# Mutating a nanobody against a glycerol acyltransferase

The target is a glycerol acyltransferase from Nevskiaceae.

Target sequence: MDREDRIAIGAHVPRRQRPLLRRLGRAVLRSFGWRLQVTVPDVPKLVVIAAPHTSNWDFVFGMAAVLALDLDVHWLGKHTLFRGIWGRPLRALGGIAVDRQAAGGVVRQSSDAFVAHEQLIIALAPEGTRSRVARWKRGFYHIATAADVPVLVAYIDYRTRTVGANLLVWPTGDWDRDMRPVFAFYDGVTPKRPADFATEPPLPAPSRATATARR

Starting nanobody, numbered sequentially along the chain: QVQLQESGGGLVQPGGSLRLSCAASGFTSGNVYMNWVRQAPGEGREWVSSIQVSRGLTYYADSVKGRFTIARDNVKNTLYLLMDSLKSDDTAVYYCARSLFWSVDYIDYFDSWGQGTQVTVSS

Predicted starting complex, target first:
Amino acid sequence: MDREDRIAIGAHVPRRQRPLLRRLGRAVLRSFGWRLQVTVPDVPKLVVIAAPHTSNWDFVFGMAAVLALDLDVHWLGKHTLFRGIWGRPLRALGGIAVDRQAAGGVVRQSSDAFVAHEQLIIALAPEGTRSRVARWKRGFYHIATAADVPVLVAYIDYRTRTVGANLLVWPTGDWDRDMRPVFAFYDGVTPKRPADFATEPPLPAPSRATATARR
Amino acid sequence: QVQLQESGGGLVQPGGSLRLSCAASGFTSGNVYMNWVRQAPGEGREWVSSIQVSRGLTYYADSVKGRFTIARDNVKNTLYLLMDSLKSDDTAVYYCARSLFWSVDYIDYFDSWGQGTQVTVSS
């Protein structure tokens, strides 16, 4: 047993059922000395956010983790990634091309997909790019709210060489309240390129104006 | 904000049963979690079980699955942990805690904690 790994995944969480890909994913993680700290509660439908996302190696280790866990994850990527020779392999790994500038479609299409399926994982990066941004995109939150599914917080930590997913939030409609523990969690995670990762400061609540001043 | 008080701990023989209670004063409804966390002597805190209040979804650590049952009485605003088939490894202080999220590792972010109740399993 891998004493450094922790894996506990609920029975109704969607599985890919691909033993060869599972072995490949495990081989990649082991070859680079990466471990898994994944607990997914027994829910059949969820949105996964994956951060920090600061390098192409994040995709390598994240995808290796998804394969090693035998999870049936459908991840949203910028449509330009799927052009050319990379389109077919990326779609085979669960990639779904999206145009993030197209009016009104991604949230509705994603929530409609959750209605149409009894089991579904949709994954996306909330930063929108691998570069530092002033604010996270809220598409994942609107998707989860509209579909009435929880958000699972996944991470890649280069200090500990860990891919994990250990925190789950059901959106209430109050972004600041729901995301406060998520941002606090990510403040403790080490990305490959720390300068390219940022969390939003919480928006002021009536009693919080002085609490954010020291950042 | 929410005050939590555990009770029902004690000394029990291996294979025995106990029921822990956590009386909550204040708000425990909505999209919140009520949690049981334990701490054995000389050890760190270990997540045991959680219930998502509004949906009634329950979660258990592998070490207690099938032996422990978490339940909540909405009328009395009381959380329970029914512990069966107790082992010496279950000896710990058991804490009740509230959180706005579910996690097995990041319990430091739980926002309200009780004082704890001692459970001792010895022959």

All structures, and all gains or losses in binding, are computed rather than measured.

## 1. Y106V

Y106V, in the binder's CDR3 loop, is predicted to bind worse than the starting design. Valine replaces an aromatic ring with a short branched group, but neither version can be placed reliably on the target, so contacts offer no explanation.

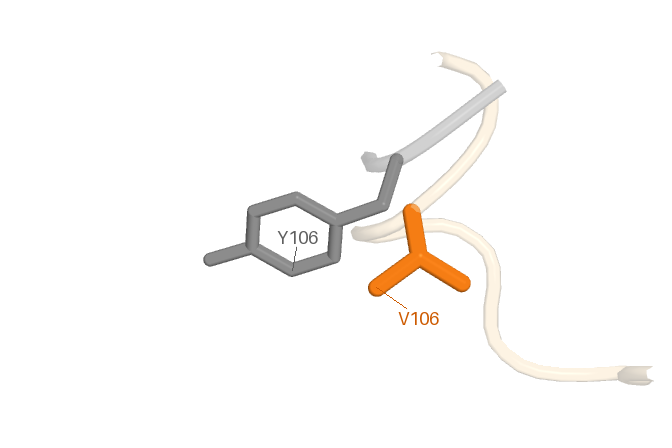
Y106V, with the old binder laid onto the new pose, shows the old side chain in gray and the new in orange, with no target residue (blue in other close-ups) near enough to draw. Here and below, any dashes link polar atoms that lie close in one sampled model; only those that persist from model to model count as bonds in the text.

## 2. Y109L

Predicted affinity is essentially unchanged by Y109L in CDR3. The binding mode is uncertain with either the aromatic or the aliphatic side chain, and the starting sequence remains the working design.

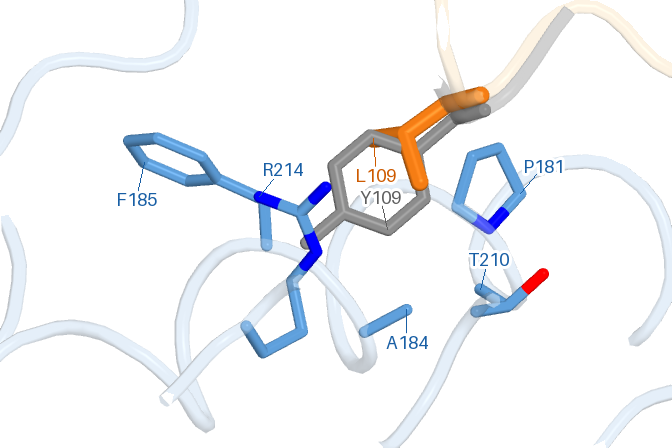
Y109L is shown with target Pro181, Ala184 and Phe185.

## 3. V104S

V104S, also in CDR3, is expected to reduce affinity and is dropped. Serine is smaller and more polar than valine, but without a dependable complex the cause is unclear.

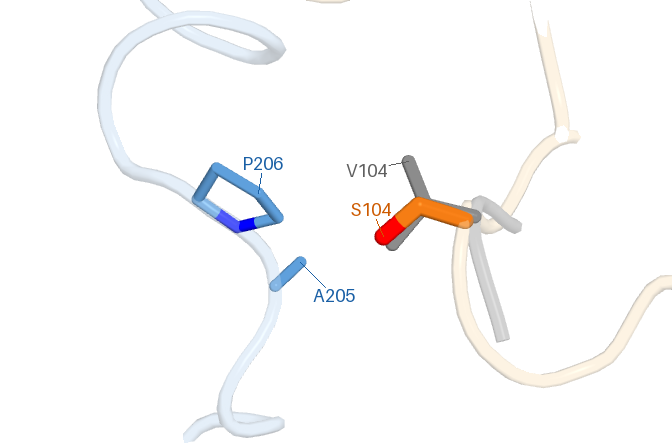
V104S appears with target Ala205 and Pro206, the old binder laid onto the new pose.

## 4. R55K, L100I and Y109E

With R55K in CDR2 and L100I and Y109E in CDR3, predicted affinity increases, and this variant becomes the working design.

The binder now has a credible position on the target. Its Lys55 forms a salt bridge with target Asp148 and lies against target Trp170, a pairing suited to lysine's charged tip and hydrocarbon stem. Binder Ile100 rests on target Arg177 and Pro181, while binder Glu109 makes no consistent contact. Since the mutations arrive together, none can be credited alone.

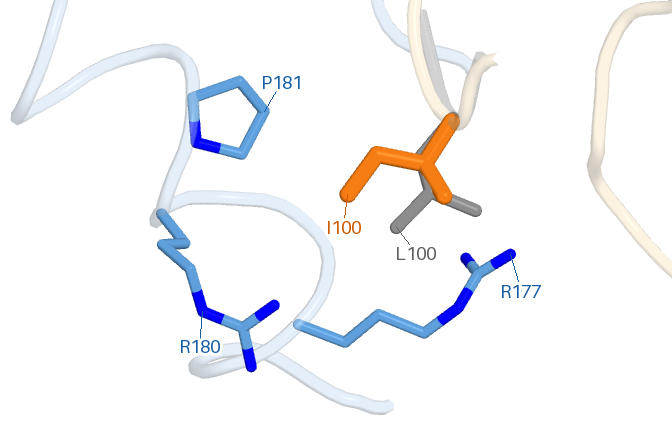
L100I is shown with target Arg177, Arg180 and Pro181.

## 5. S103T

The CDR3 variant S103T is predicted to bind much worse. In the working design, Ser103 hydrogen-bonds to the backbone of target Asn166; with threonine, the binder's placement becomes uncertain. The hydroxyl is retained, so the added methyl group may crowd the target strand or turn the hydroxyl away. Serine stays.

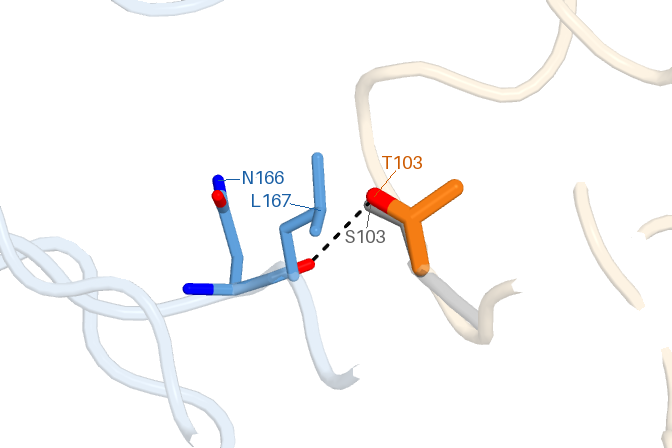
S103T is drawn beside target Asn166 and Leu167.

## 6. Y59W

Y59W in CDR2 is expected to enhance affinity greatly, and it joins the working design. Binder Tyr59 touches only target Pro41. Trp59 extends along that target loop to Asp42 and Val43 and hydrogen-bonds to the Asp42 backbone. The indole probably succeeds by combining a broader surface with a well-placed NH donor.

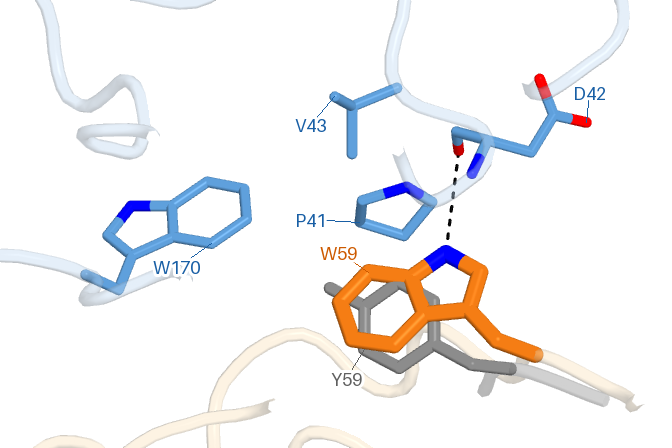
Y59W appears with target Pro41, Asp42, Val43 and Trp170.

## 7. W102I

Predicted affinity decreases sharply with W102I in CDR3. Binder Trp102 lies against target Thr39, Pro41 and Leu168, and its backbone hydrogen-bonds to that of Leu168. The variant has no reliable binding mode. Isoleucine could form the same backbone bond, which suggests that the large ring is what holds this segment in place. Tryptophan is kept.

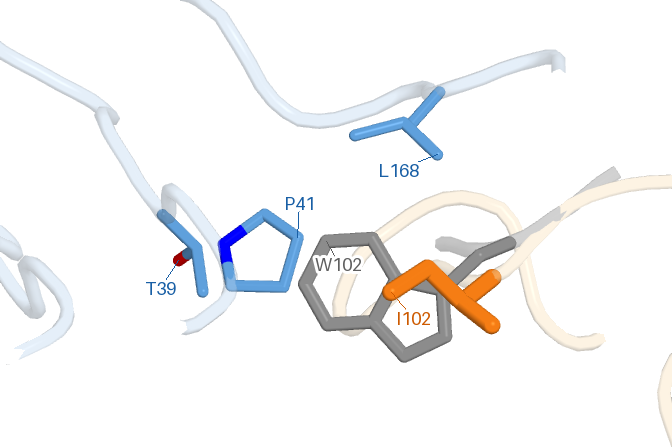
W102I is overlaid on the earlier pose, with target Thr39, Pro41 and Leu168.

## 8. F101L

The neighbouring mutation F101L is predicted to bind far worse and is discarded. Binder Phe101 spans target Leu167, on a strand, and Pro181, on a helix. With leucine, the complex is no longer well defined. Although hydrophobic, leucine may lack the reach and flat face needed to cover both.

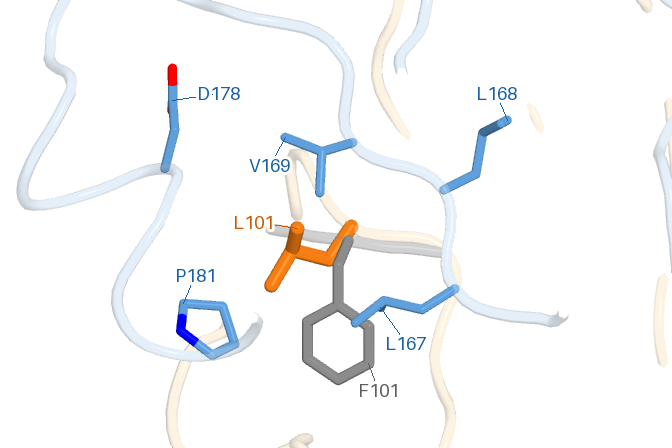
F101L is shown with target Leu167, Leu168, Val169, Asp178 and Pro181.

## 9. N31E, W102T and Y106H

Together, N31E in CDR1 and W102T and Y106H in CDR3 are expected to reduce affinity greatly, so none is kept.

Beforehand, binder Asn31 hydrogen-bonds to the backbone of target Pro171 and touches Thr172. Binder Trp102 covers target Thr39, Pro41 and Leu168, and binder Tyr106 meets target Leu167 and Phe185. The variant cannot be positioned with confidence. Making the aromatic residues smaller and more polar is a plausible cause, though the individual effects cannot be separated.

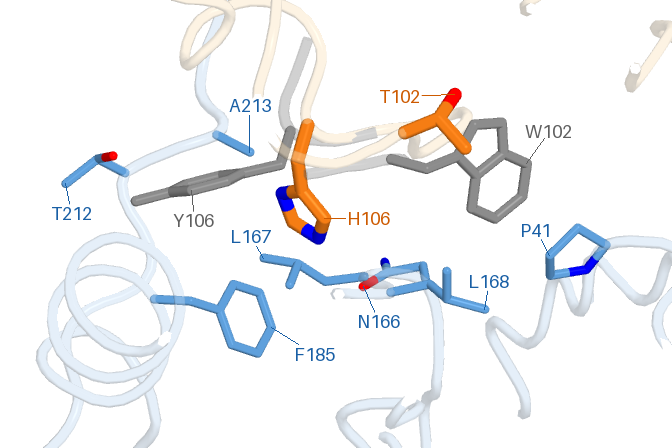
Y106H and W102T are overlaid on the earlier pose, with target Pro41, Leu167, Leu168 and Phe185.

## 10. W59Q

Predicted affinity decreases with W59Q. Binder Gln59 still touches target Pro41 but gives up Asp42 and Val43, including the backbone hydrogen bond. Binder Tyr33 and Gln52 gain contacts with target Trp170, among them a hydrogen bond from Tyr33, yet these apparently do not compensate. Like tyrosine, glutamine covers less of the target loop than tryptophan, which is retained.

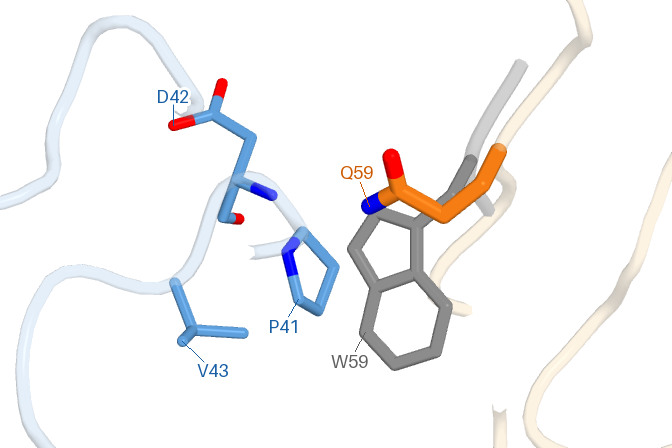
W59Q is drawn with target Pro41, Asp42 and Val43.

## 11. Y33F

The CDR1 variant Y33F is predicted to bind better and becomes the working design. Binder Tyr33 only grazes target Leu168, Val169 and Trp170, whereas Phe33 settles against Leu168. Binder Gln52 also gains contact with target Trp170. Removing the hydroxyl probably lets the ring approach the leucine without burying a polar group.

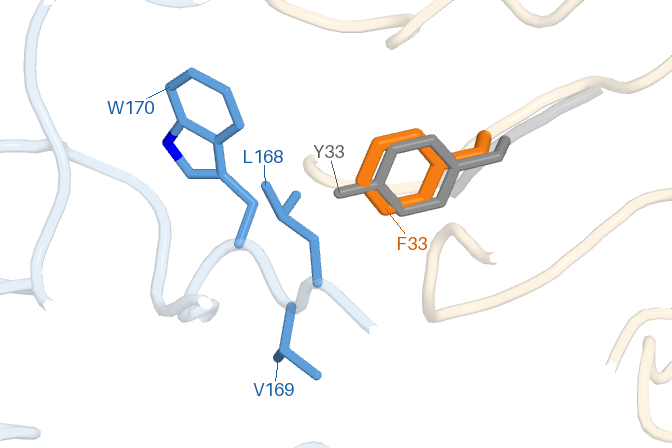
Y33F appears with target Leu168, Val169 and Trp170.

## 12. V104P

V104P in CDR3 is expected to reduce affinity substantially. Binder Val104 rests on target Thr39. Pro104 keeps that contact and adds target Asn166, but binder Asp105 loses its packing against Asn166. Proline restricts the backbone and removes its NH, so the added contact may come at the cost of loop geometry. Valine stays.

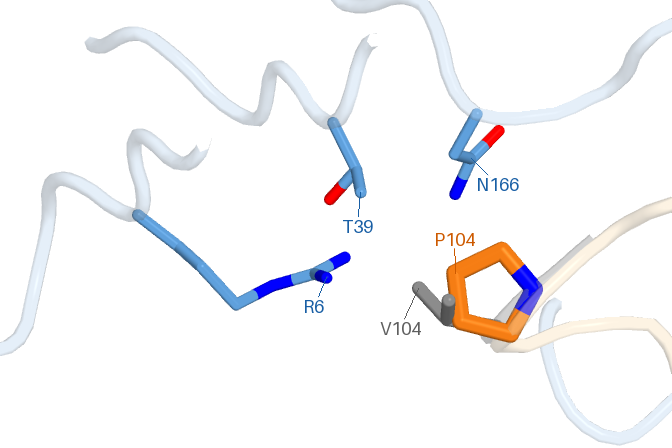
V104P is shown with target Arg6, Thr39 and Asn166.

## 13. N31W, K55H and F110W

Combining N31W, K55H and F110W, one in each CDR, decreases predicted affinity steeply, and the variant is set aside.

In the working design, Asn31 touches target Trp170 and hydrogen-bonds to the Pro171 backbone. Binder Lys55 engages target Asp148 and Trp170, while binder Phe110 has no stable target partner. The variant lacks a trustworthy binding mode. Tryptophan may be too bulky at position 31, and the shorter, mostly neutral histidine is a poor salt-bridge partner, but no mutation is tested alone.

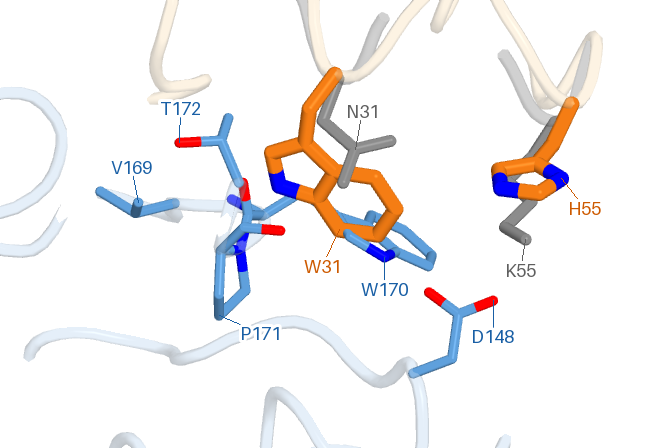
N31W and K55H are overlaid on the earlier pose, with target Asp148, Trp170 and Pro171.

## 14. Y106E

With Y106E in CDR3, the nanobody is predicted to bind much worse. Binder Tyr106 lies against target Leu167 and Phe185; Glu106 keeps only Phe185, and the binder shifts on the target. A carboxylate is costly to bury and is probably a poor substitute for a ring on this nonpolar patch. Tyrosine remains.

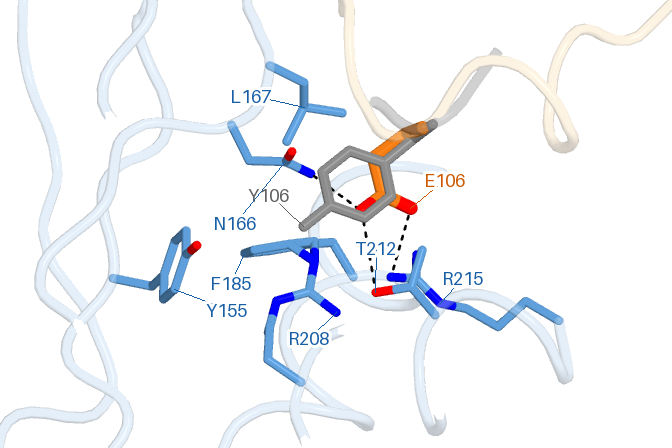
Y106E is drawn with target Tyr155, Asn166, Leu167 and Phe185.

## 15. E109L

E109L in CDR3 brings a large decrease in predicted affinity, so glutamate is kept. Binder Glu109 has no persistent target contact, and Leu109 merely brushes target Pro181 and Ala184.

Elsewhere, binder Phe33 trades target Leu168 for Trp170, and binder Leu57 loses Trp170. Binder Trp59 gains Trp170 but loses its hydrogen bond to the target Asp42 backbone. The effect may therefore be indirect, through how the binder sits. Leucine was neutral in place of tyrosine in the starting design, which hints at a benefit from glutamate that its own contacts do not explain.

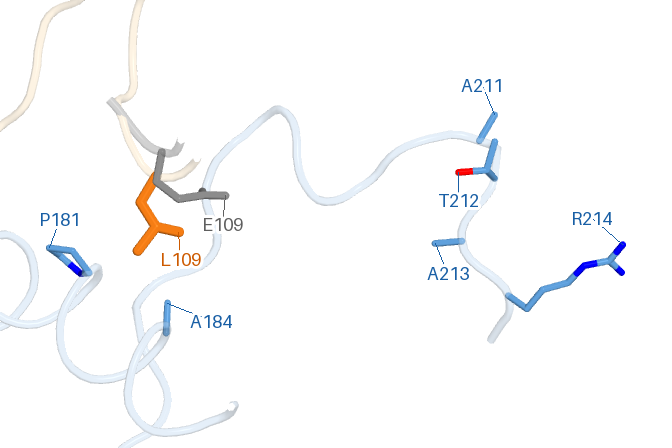
E109L appears with target residues including Pro181 and Ala184.

## 16. F33K

F33K in CDR1 is expected to reduce affinity severely and is not adopted. Binder Phe33 rests against target Leu168, whereas the lysine variant has no dependable placement. Phenylalanine outperforms both tyrosine and lysine here, suggesting a preference for a wholly nonpolar side chain.

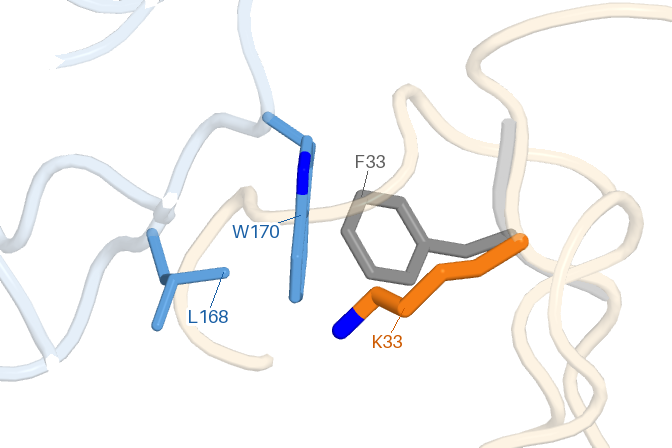
F33K is overlaid on the earlier pose, with target Leu168 and Trp170.

## The resulting design

The best design is variant 11, which carries Y33F, R55K, Y59W, L100I and Y109E. It is predicted to bind far better than the starting nanobody, and its interface is modelled with confidence.

Final sequence: QVQLQESGGGLVQPGGSLRLSCAASGFTSGNVFMNWVRQAPGEGREWVSSIQVSKGLTWYADSVKGRFTIARDNVKNTLYLLMDSLKSDDTAVYYCARSIFWSVDYIDEFDSWGQGTQVTVSS

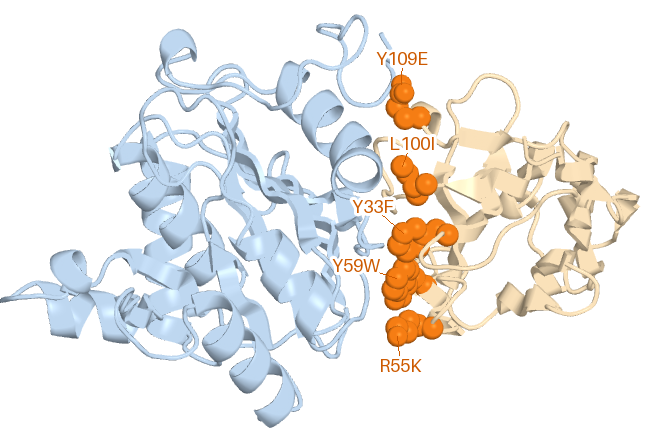
The final complex shows the target in pale blue and the binder in pale orange, with side chains that differ from the start as orange spheres.

## What this target wants from a binder

The predictions favor aromatic side chains around the target's Asn166–Trp170 segment and the adjoining loop and helix. In CDR3, these are Phe101 against target Leu167 and Pro181, Trp102 against Thr39, Pro41 and Leu168, and Tyr106 against Leu167 and Phe185. The other binder loops supply a nonpolar Phe33 on target Leu168 and a broad Trp59 along target Pro41–Val43.

Polar groups complete the modelled interface. Binder Ser103 offers a small hydroxyl to the target Asn166 backbone, and binder Asn31 bonds to the Pro171 backbone. Binder Lys55 and Asp105 form salt bridges with target Asp148 and Arg6, respectively. Of these polar residues, only Ser103 is tested alone. Binder Ile100, against the target helix, likewise enters only in combination.

The predictions argue against shrinking the binder's interface rings, placing charge at positions 33 or 106, adding a branch at 103, or replacing Val104 with serine or proline. They also favor glutamate over leucine at 109, so a residue without a steady target contact should not be assumed free to change.